Target, an RNA-binding protein from Oscillospiraceae (possibly one domain of it): MELKGVVAKSAAGHDKDSFYLVVRDDGEFCYIADGRRRKLEKPKRKNKKHLKPTKTVVDVSSVKTDKQLRGILKAFNNSSEED

Starting design, a 94-residue minibinder: SPEVSWSELREALRVAKRAAPPLLERLERAAREGDPDEFMLSLIKLGMRLENDEKYEPYSPIFQKAFNQFIAIEDEAEKLEFIRRVEELIKEVR

The two are predicted to dock like this:
Amino acid sequence: MELKGVVAKSAAGHDKDSFYLVVRDDGEFCYIADGRRRKLEKPKRKNKKHLKPTKTVVDVSSVKTDKQLRGILKAFNNSSEED
Amino acid sequence: SPEVSWSELREALRVAKRAAPPLLERLERAAREGDPDEFMLSLIKLGMRLENDEKYEPYSPIFQKAFNQFIAIEDEAEKLEFIRRVEELIKEVR
């Protein structure tokens, strides 16, 4: 399943329980960013089985900056309401 | 163009009034204050809230479409016009 643009929760590793935007999908792997530790210019490669997709799909071509990405993901993270 | 239908958005806002009144009020406040970041956040949250209710789930994609249309706007005056138009729709369904 193509995941580009999907907002997904990580199920594993140091990224566990945080939300990310899938900025690229190469078939078996996805590349994720959150505009914080995983910046748009250096997304992290993740196995799709370690991601829990939400139903939210973002037009990746419209996401130009890490600040914009952080703003989008604020809706998904409980702690983002404090920011 | 792939723009949101204003009649579809009006109906989705009417649904949001029933399904999530505090979140609709948050969207309206963001629109009135002209706060693009809070406006964007409220659209996302409305889509998320409606998708969790089987009765209202069909309206969630309309908010997602509006959100994606909004973030694609690069011109600030056009962004403010989009916000103003949505505020007008919210007033129509109150």
């Amino acid at each position: 399943m193509e995941l580009k643009g999907v907002v997904a929760k990580s199920a594993a590793g140091h990224d566990k329980d945080s939300f990310y935007l899938v900025v690229r999908d190469d078939g078996e792997f996805c590349y994720i960013a959150d505009g914080r530790r995983r910046k748009l210019e250096k997304p992290k490669r993740k196995n799709k089985k370690h991601l829990k997709p939400t139903k939210t799909v973002v037009d990746v071509s419209s996401v130009k900056t890490d600040k914009q990405l952080r703003g989008i993901l604020k809706a998904f993270n409980n702690s983002s309401e404090e920011d | 163009s792939p723009e949101v239908s204003w009649s579809e958005l009006r109906e989705a806002l009417r649904v949001a009034k029933r399904a999530a009144p505090p979140l609709l009020e948050r969207l309206e406040r963001a629109a009135r204050e002209g706060d693009p970041d809070e406006f964007m956040l409220s659209l996302i949250k409305l889509g998320m809230r409606l998708e969790n209710d089987e009765k209202y789930e069909p309206y969630s994609p309309i908010f997602q479409k509006a959100f994606n249309q909004f973030i694609a706007i690069e011109d600030e005056a056009e962004k403010l016009e989009f916000i103003r138009r949505v505020e007008e729709l919210i007033k129509e369904v109150r």

The site has two parts. A target helix presents Gly71, Ile72, Lys74, Ala75 and Phe76, mainly to the binder's third helix. A target loop running from Lys55 to Asp59 offers side chains and backbone, mainly to the binder's fourth helix. The target's acidic tail lies nearby.

All structures and binding outcomes here are computed, with no affinity measurements behind them. Each design edits the incumbent, the best design so far, and is compared with it. Edited residues always belong to the binder.

## Design 1: position 44

With leucine in place of Ile44, predicted affinity rises, and this design becomes the incumbent. Isoleucine, on the third helix, meets the target's Ile72, Ala75 and Phe76; leucine keeps only Ile72 and Ala75, while binder Asn68 gains contact with target Asp59. Leucine branches farther from the backbone, which may suit both its helix and this hydrophobic patch.

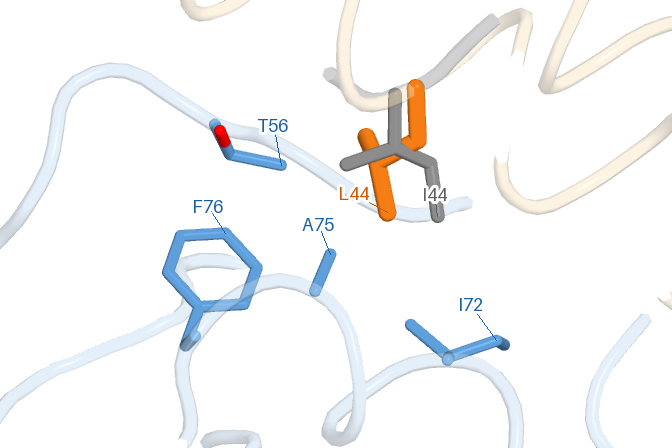
Leucine in place of Ile44 near target Ile72, Ala75 and Phe76, with the old side chain gray, the new one orange and target residues blue. In every panel, a dashed line is a polar contact in that particular model; the text counts only contacts that most of the models share.

## Design 2: positions 32 and 67

Lysine in place of Arg32 and methionine in place of Phe67 give weaker predicted binding. Neither residue at 32 holds a contact with the target. Phe67, on the fourth helix, rests against target Val58 and Ile72, whereas methionine only grazes Val58, so losing the ring is the likelier cause.

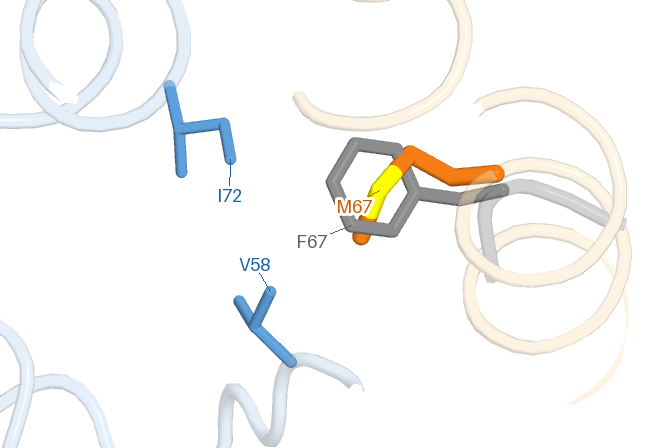
Methionine in place of Phe67, with target Val58 and Ile72.

## Design 3: positions 41 and 48

Arginine in place of Leu41 and leucine in place of Met48 leave predicted affinity about level, and the incumbent stays. Arginine keeps the contacts with target Lys74 and Ala75 and hydrogen-bonds to Gly71's backbone, but brings positive charge near Lys74. Leu48 retains target Phe76 and loses Ala75. Gains and losses may cancel.

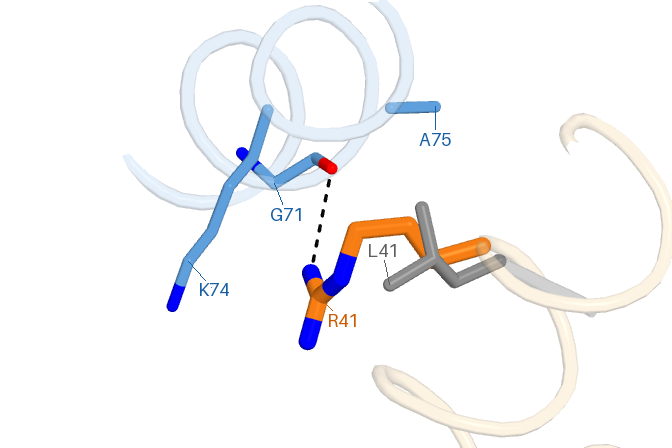
Arginine in place of Leu41, with target Gly71, Lys74 and Ala75.

## Design 4: position 51

Phenylalanine in place of Glu51 is predicted to be very harmful. Both side chains lie against target Lys55, so the contacts do not explain the drop. A bulky nonpolar ring may be poorly suited to this charged neighbourhood.

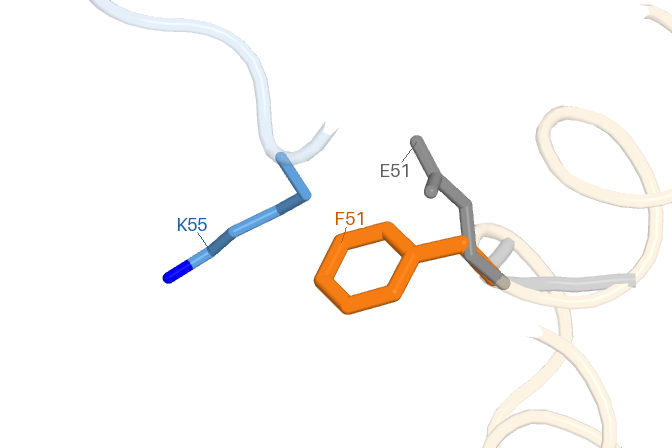
Phenylalanine in place of Glu51, with target Lys55.

## Design 5: positions 48 and 72

With isoleucine in place of Met48 and glycine in place of Ala72, the design is expected to be a stronger binder, and both edits carry forward. Ile48 keeps target Phe76 but gives up Ala75; glycine, like alanine, only brushes target Ser62. These contacts show no obvious gain, and neither edit can be credited alone.

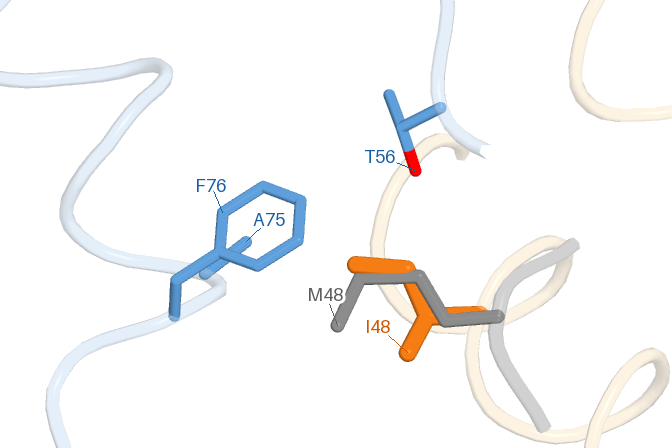
Isoleucine in place of Met48, with target Thr56, Ala75 and Phe76.

## Design 6: positions 26 and 44

Predicted affinity falls sharply with asparagine in place of Arg26 and phenylalanine in place of Leu44. The complex cannot be modelled reliably, so the new contacts are unknown. Asparagine cannot reproduce Arg26's salt bridge to target Asp83, and phenylalanine may crowd target Ile72 and Ala75.

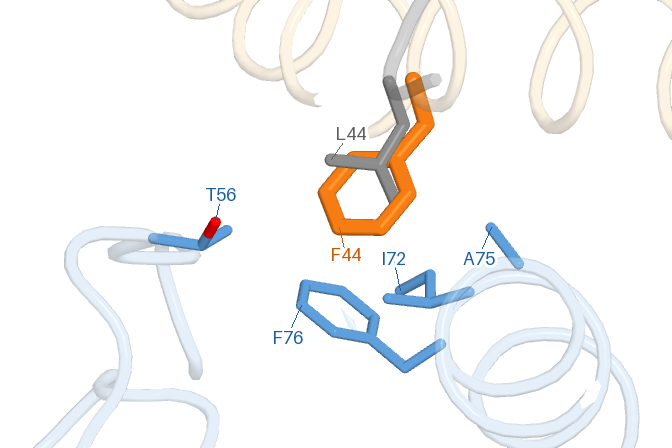
Phenylalanine in place of Leu44, with target Ile72, Ala75 and Phe76.

## Design 7: positions 41 and 44

Alanine in place of Leu41 and glutamate in place of Leu44 make predicted binding much weaker. Alanine no longer reaches target Lys74 and Ala75. Glutamate still meets target Ile72 and Ala75, but putting a charge against nonpolar groups is probably costly. Binder Phe67 also loses target Val58.

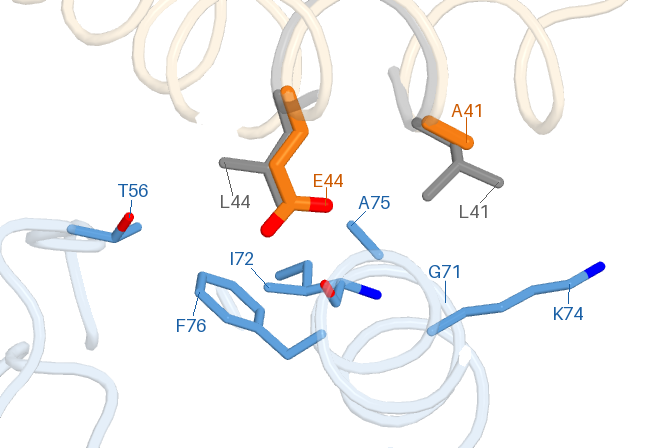
Alanine in place of Leu41 and glutamate in place of Leu44, with target Ile72, Lys74 and Ala75.

## Design 8: positions 41 and 67

Glutamate in place of Leu41, with isoleucine in place of Phe67, is expected to give a far weaker binder. Glutamate keeps leucine's contacts and adds a salt bridge to target Lys74, but isoleucine loses target Val58 and Ile72. A surface ion pair plausibly cannot repay the loss of hydrophobic packing.

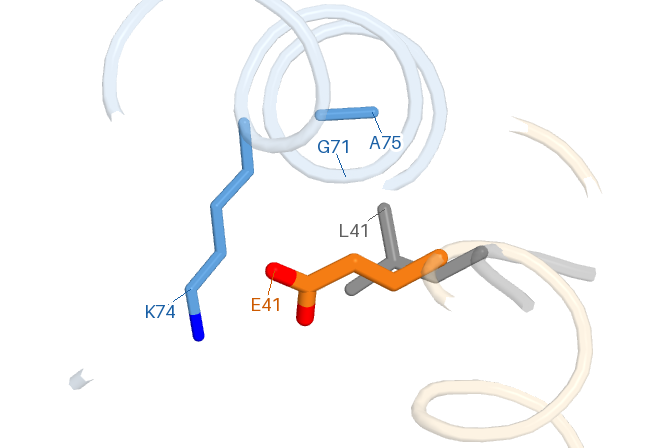
Glutamate in place of Leu41, with target Gly71, Lys74 and Ala75.

## Design 9: positions 40 and 45

With threonine in place of Met40 and histidine in place of Lys45, predicted affinity falls steeply. The shorter threonine loses methionine's hold on target Gly71 and Ile72. Histidine stays against target Ala75 but lacks lysine's salt bridge to Asp83. Either loss on the third helix could matter.

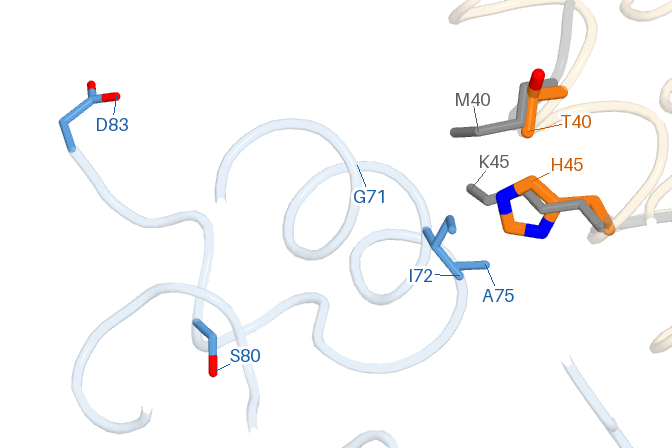
Threonine in place of Met40 and histidine in place of Lys45, with target Gly71, Ile72, Ala75 and Asp83.

## Design 10: positions 44 and 51

Methionine in place of Leu44 and glutamine in place of Glu51 are together predicted to be harmful. Methionine adds target Phe76 to Ile72 and Ala75, while glutamine trades glutamate's firm contact with target Lys55 for a light touch on Lys55 and Thr56. As in design 1, reaching Phe76 from position 44 brings no evident advantage.

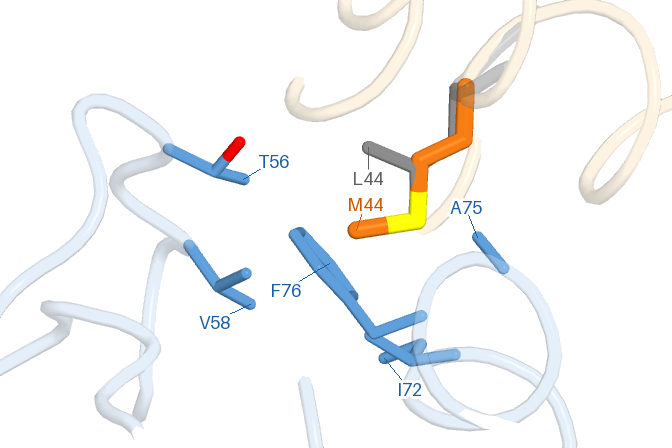
Methionine in place of Leu44, with target Ile72, Ala75 and Phe76.

## Design 11: position 51

Asparagine in place of Glu51 is predicted to be harmless, but no improvement, so glutamate stays. Asparagine keeps the contact with target Lys55, and binder Glu57 gains a salt bridge to that lysine. Position 51 apparently does not need a negative charge.

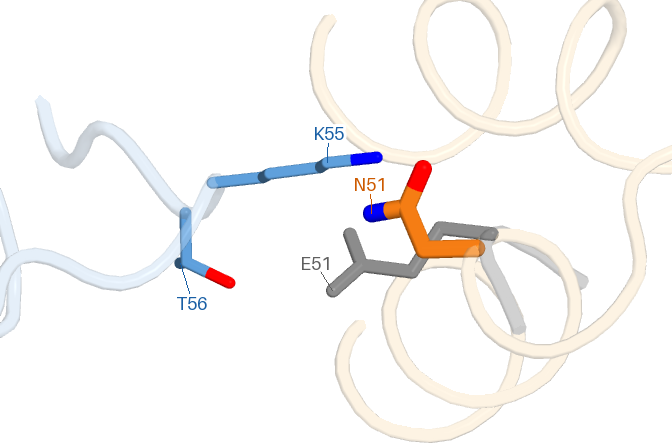
Asparagine in place of Glu51, with target Lys55 and Thr56.

## Design 12: positions 47 and 64

Predicted binding is stronger with isoleucine in place of Gly47 and asparagine in place of Gln64, making this the new incumbent. Isoleucine reaches target Thr56, where glycine had no lasting contact, and asparagine preserves the hydrogen bond to target Val57's backbone. Binder Glu51 gains hydrogen bonds to the backbone of target Lys55 and Thr56. Together the edits may seat the target loop more snugly.

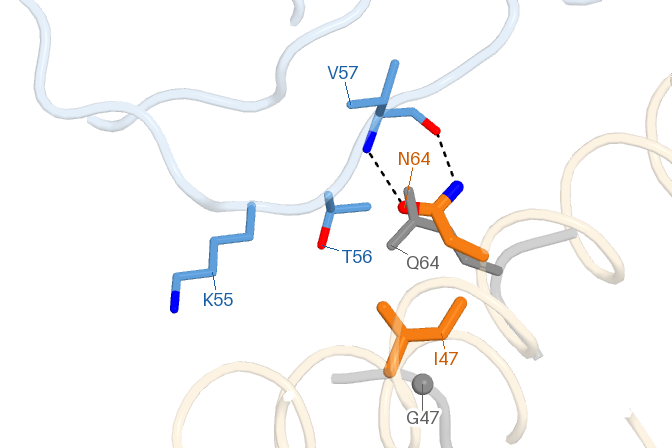
Isoleucine in place of Gly47 and asparagine in place of Gln64, with target Lys55, Thr56 and Val57.

## Design 13: positions 48 and 67

Methionine in place of Ile48 and tyrosine in place of Phe67 bring a large fall in predicted affinity. Methionine keeps target Ala75 and Phe76 and adds Ser79. Tyrosine only skims target Val58 and Ile72, and binder Met40 loses target Gly71 and Ile72. The added hydroxyl may disrupt this nonpolar cluster.

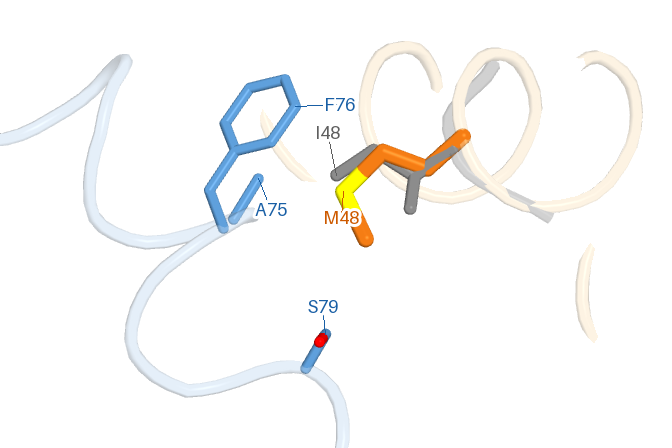
Methionine in place of Ile48, with target Ala75, Phe76 and Ser79.

## Design 14: positions 36 and 51

With alanine in place of Pro36 and asparagine in place of Glu51, predicted binding is essentially unchanged, and neither edit is kept. Position 36 engages the target in neither form. Asparagine remains against target Lys55 but lacks glutamate's hydrogen bonds to Lys55 and Thr56, suggesting that those bonds contribute little.

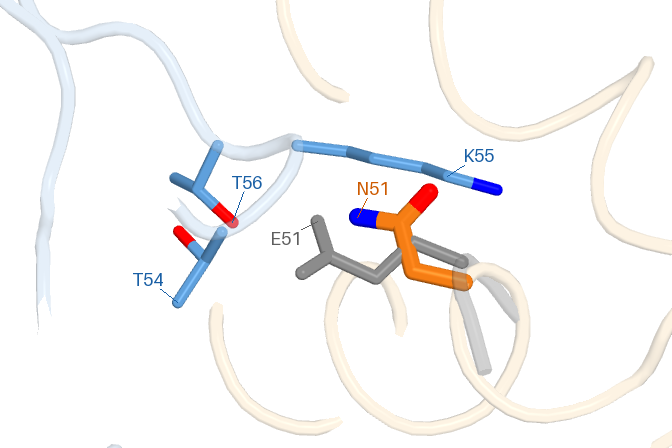
Asparagine in place of Glu51, with target Thr54, Lys55 and Thr56.

## Design 15: positions 64 and 68

Methionine in place of Asn64 and tryptophan in place of Asn68 are predicted to be severely harmful. Both asparagines hydrogen-bond to target Val57's backbone, and Asn68 also to Asp59's. Methionine merely grazes the loop, and tryptophan leans on target Val58 and Ser62 without those bonds, probably leaving backbone groups unsatisfied.

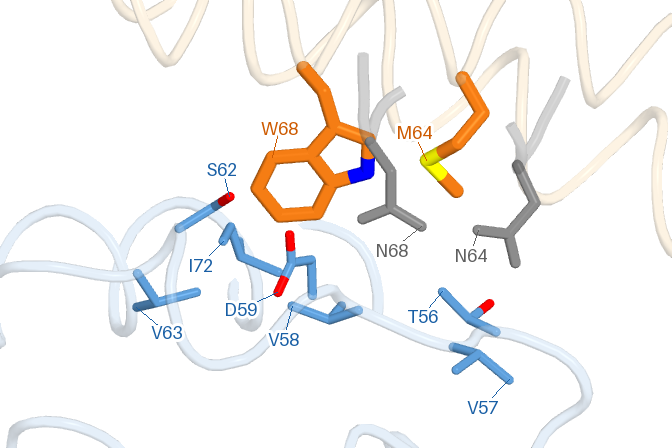
Methionine in place of Asn64 and tryptophan in place of Asn68, with target Val57, Val58, Asp59 and Ser62.

## Design 16: positions 26 and 64

The design with histidine in place of Arg26 and phenylalanine in place of Asn64 is expected to be a much weaker binder. Histidine loses arginine's salt bridge, by now made with target Glu82. Phenylalanine covers target Thr56 and Val57 but cannot hydrogen-bond to the backbone, and binder Glu51 loses bonds to the loop too. Added nonpolar contact seems a poor exchange for these polar links.

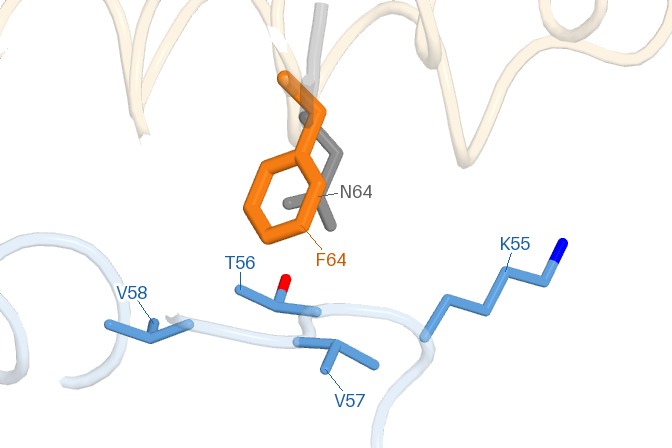
Phenylalanine in place of Asn64, with target Lys55, Thr56 and Val57.

## Design 17: positions 48 and 68

Methionine in place of Ile48 and arginine in place of Asn68 leave predicted binding far weaker. No trustworthy model of the complex emerges to show new contacts. Ile48 had met target Ala75 and Phe76, but methionine was accommodated there in the starting design, so suspicion falls more on losing Asn68's backbone hydrogen bonds.

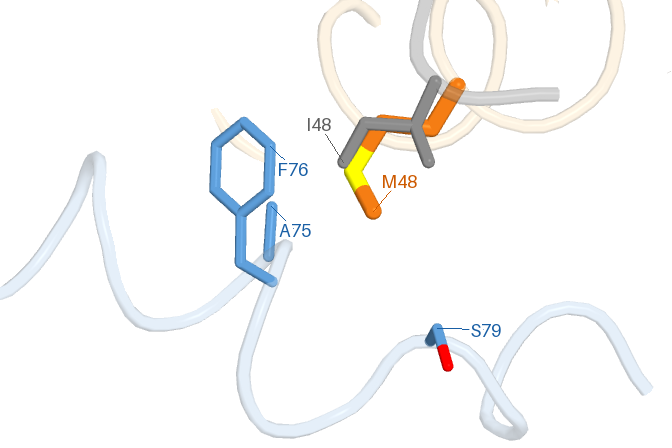
Methionine in place of Ile48, with target Ala75, Phe76 and Ser79.

## What this target wants

Design 12 is the best overall, with a confidently modelled interface and far stronger predicted binding than the start. It carries the new residues Leu44, Ile47, Ile48, Asn64 and Gly72.

Final sequence: SPEVSWSELREALRVAKRAAPPLLERLERAAREGDPDEFMLSLLKLIIRLENDEKYEPYSPIFNKAFNQFIGIEDEAEKLEFIRRVEELIKEVR

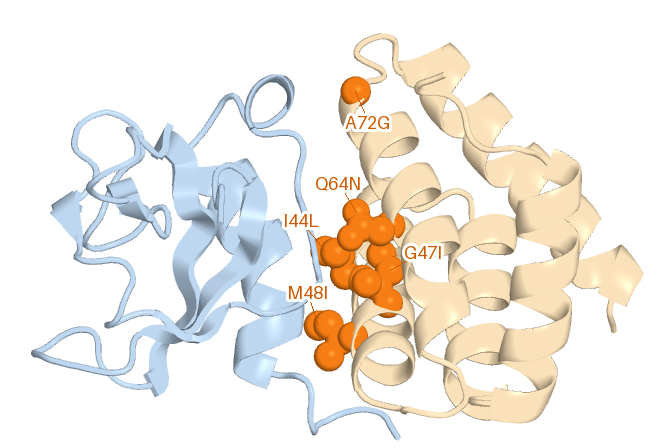
The final complex, with the target pale blue, the binder pale orange and side chains that differ from the start as orange spheres.

The predictions favor a fitted hydrophobic face against the target helix: binder Met40, Leu41, Leu44 and Ile48, with Phe67 spanning target Val58 and Ile72. Leucine fares best of the residues tried at 44, and every design replacing Phe67 has weaker predicted binding.

Along the target loop, they favor small amides at binder positions 64 and 68 to hydrogen-bond to the backbone, isoleucine at 47 against Thr56, and a polar residue, glutamate or asparagine, at 51. Binder Arg26 and Lys45 suit the acidic tail, although their partners shift between models.

The predictions argue against an aromatic ring at 51 and, less certainly because those edits came in pairs, against short side chains at 40 and 41, charge or bulk at 44, and large replacements at 64 and 68.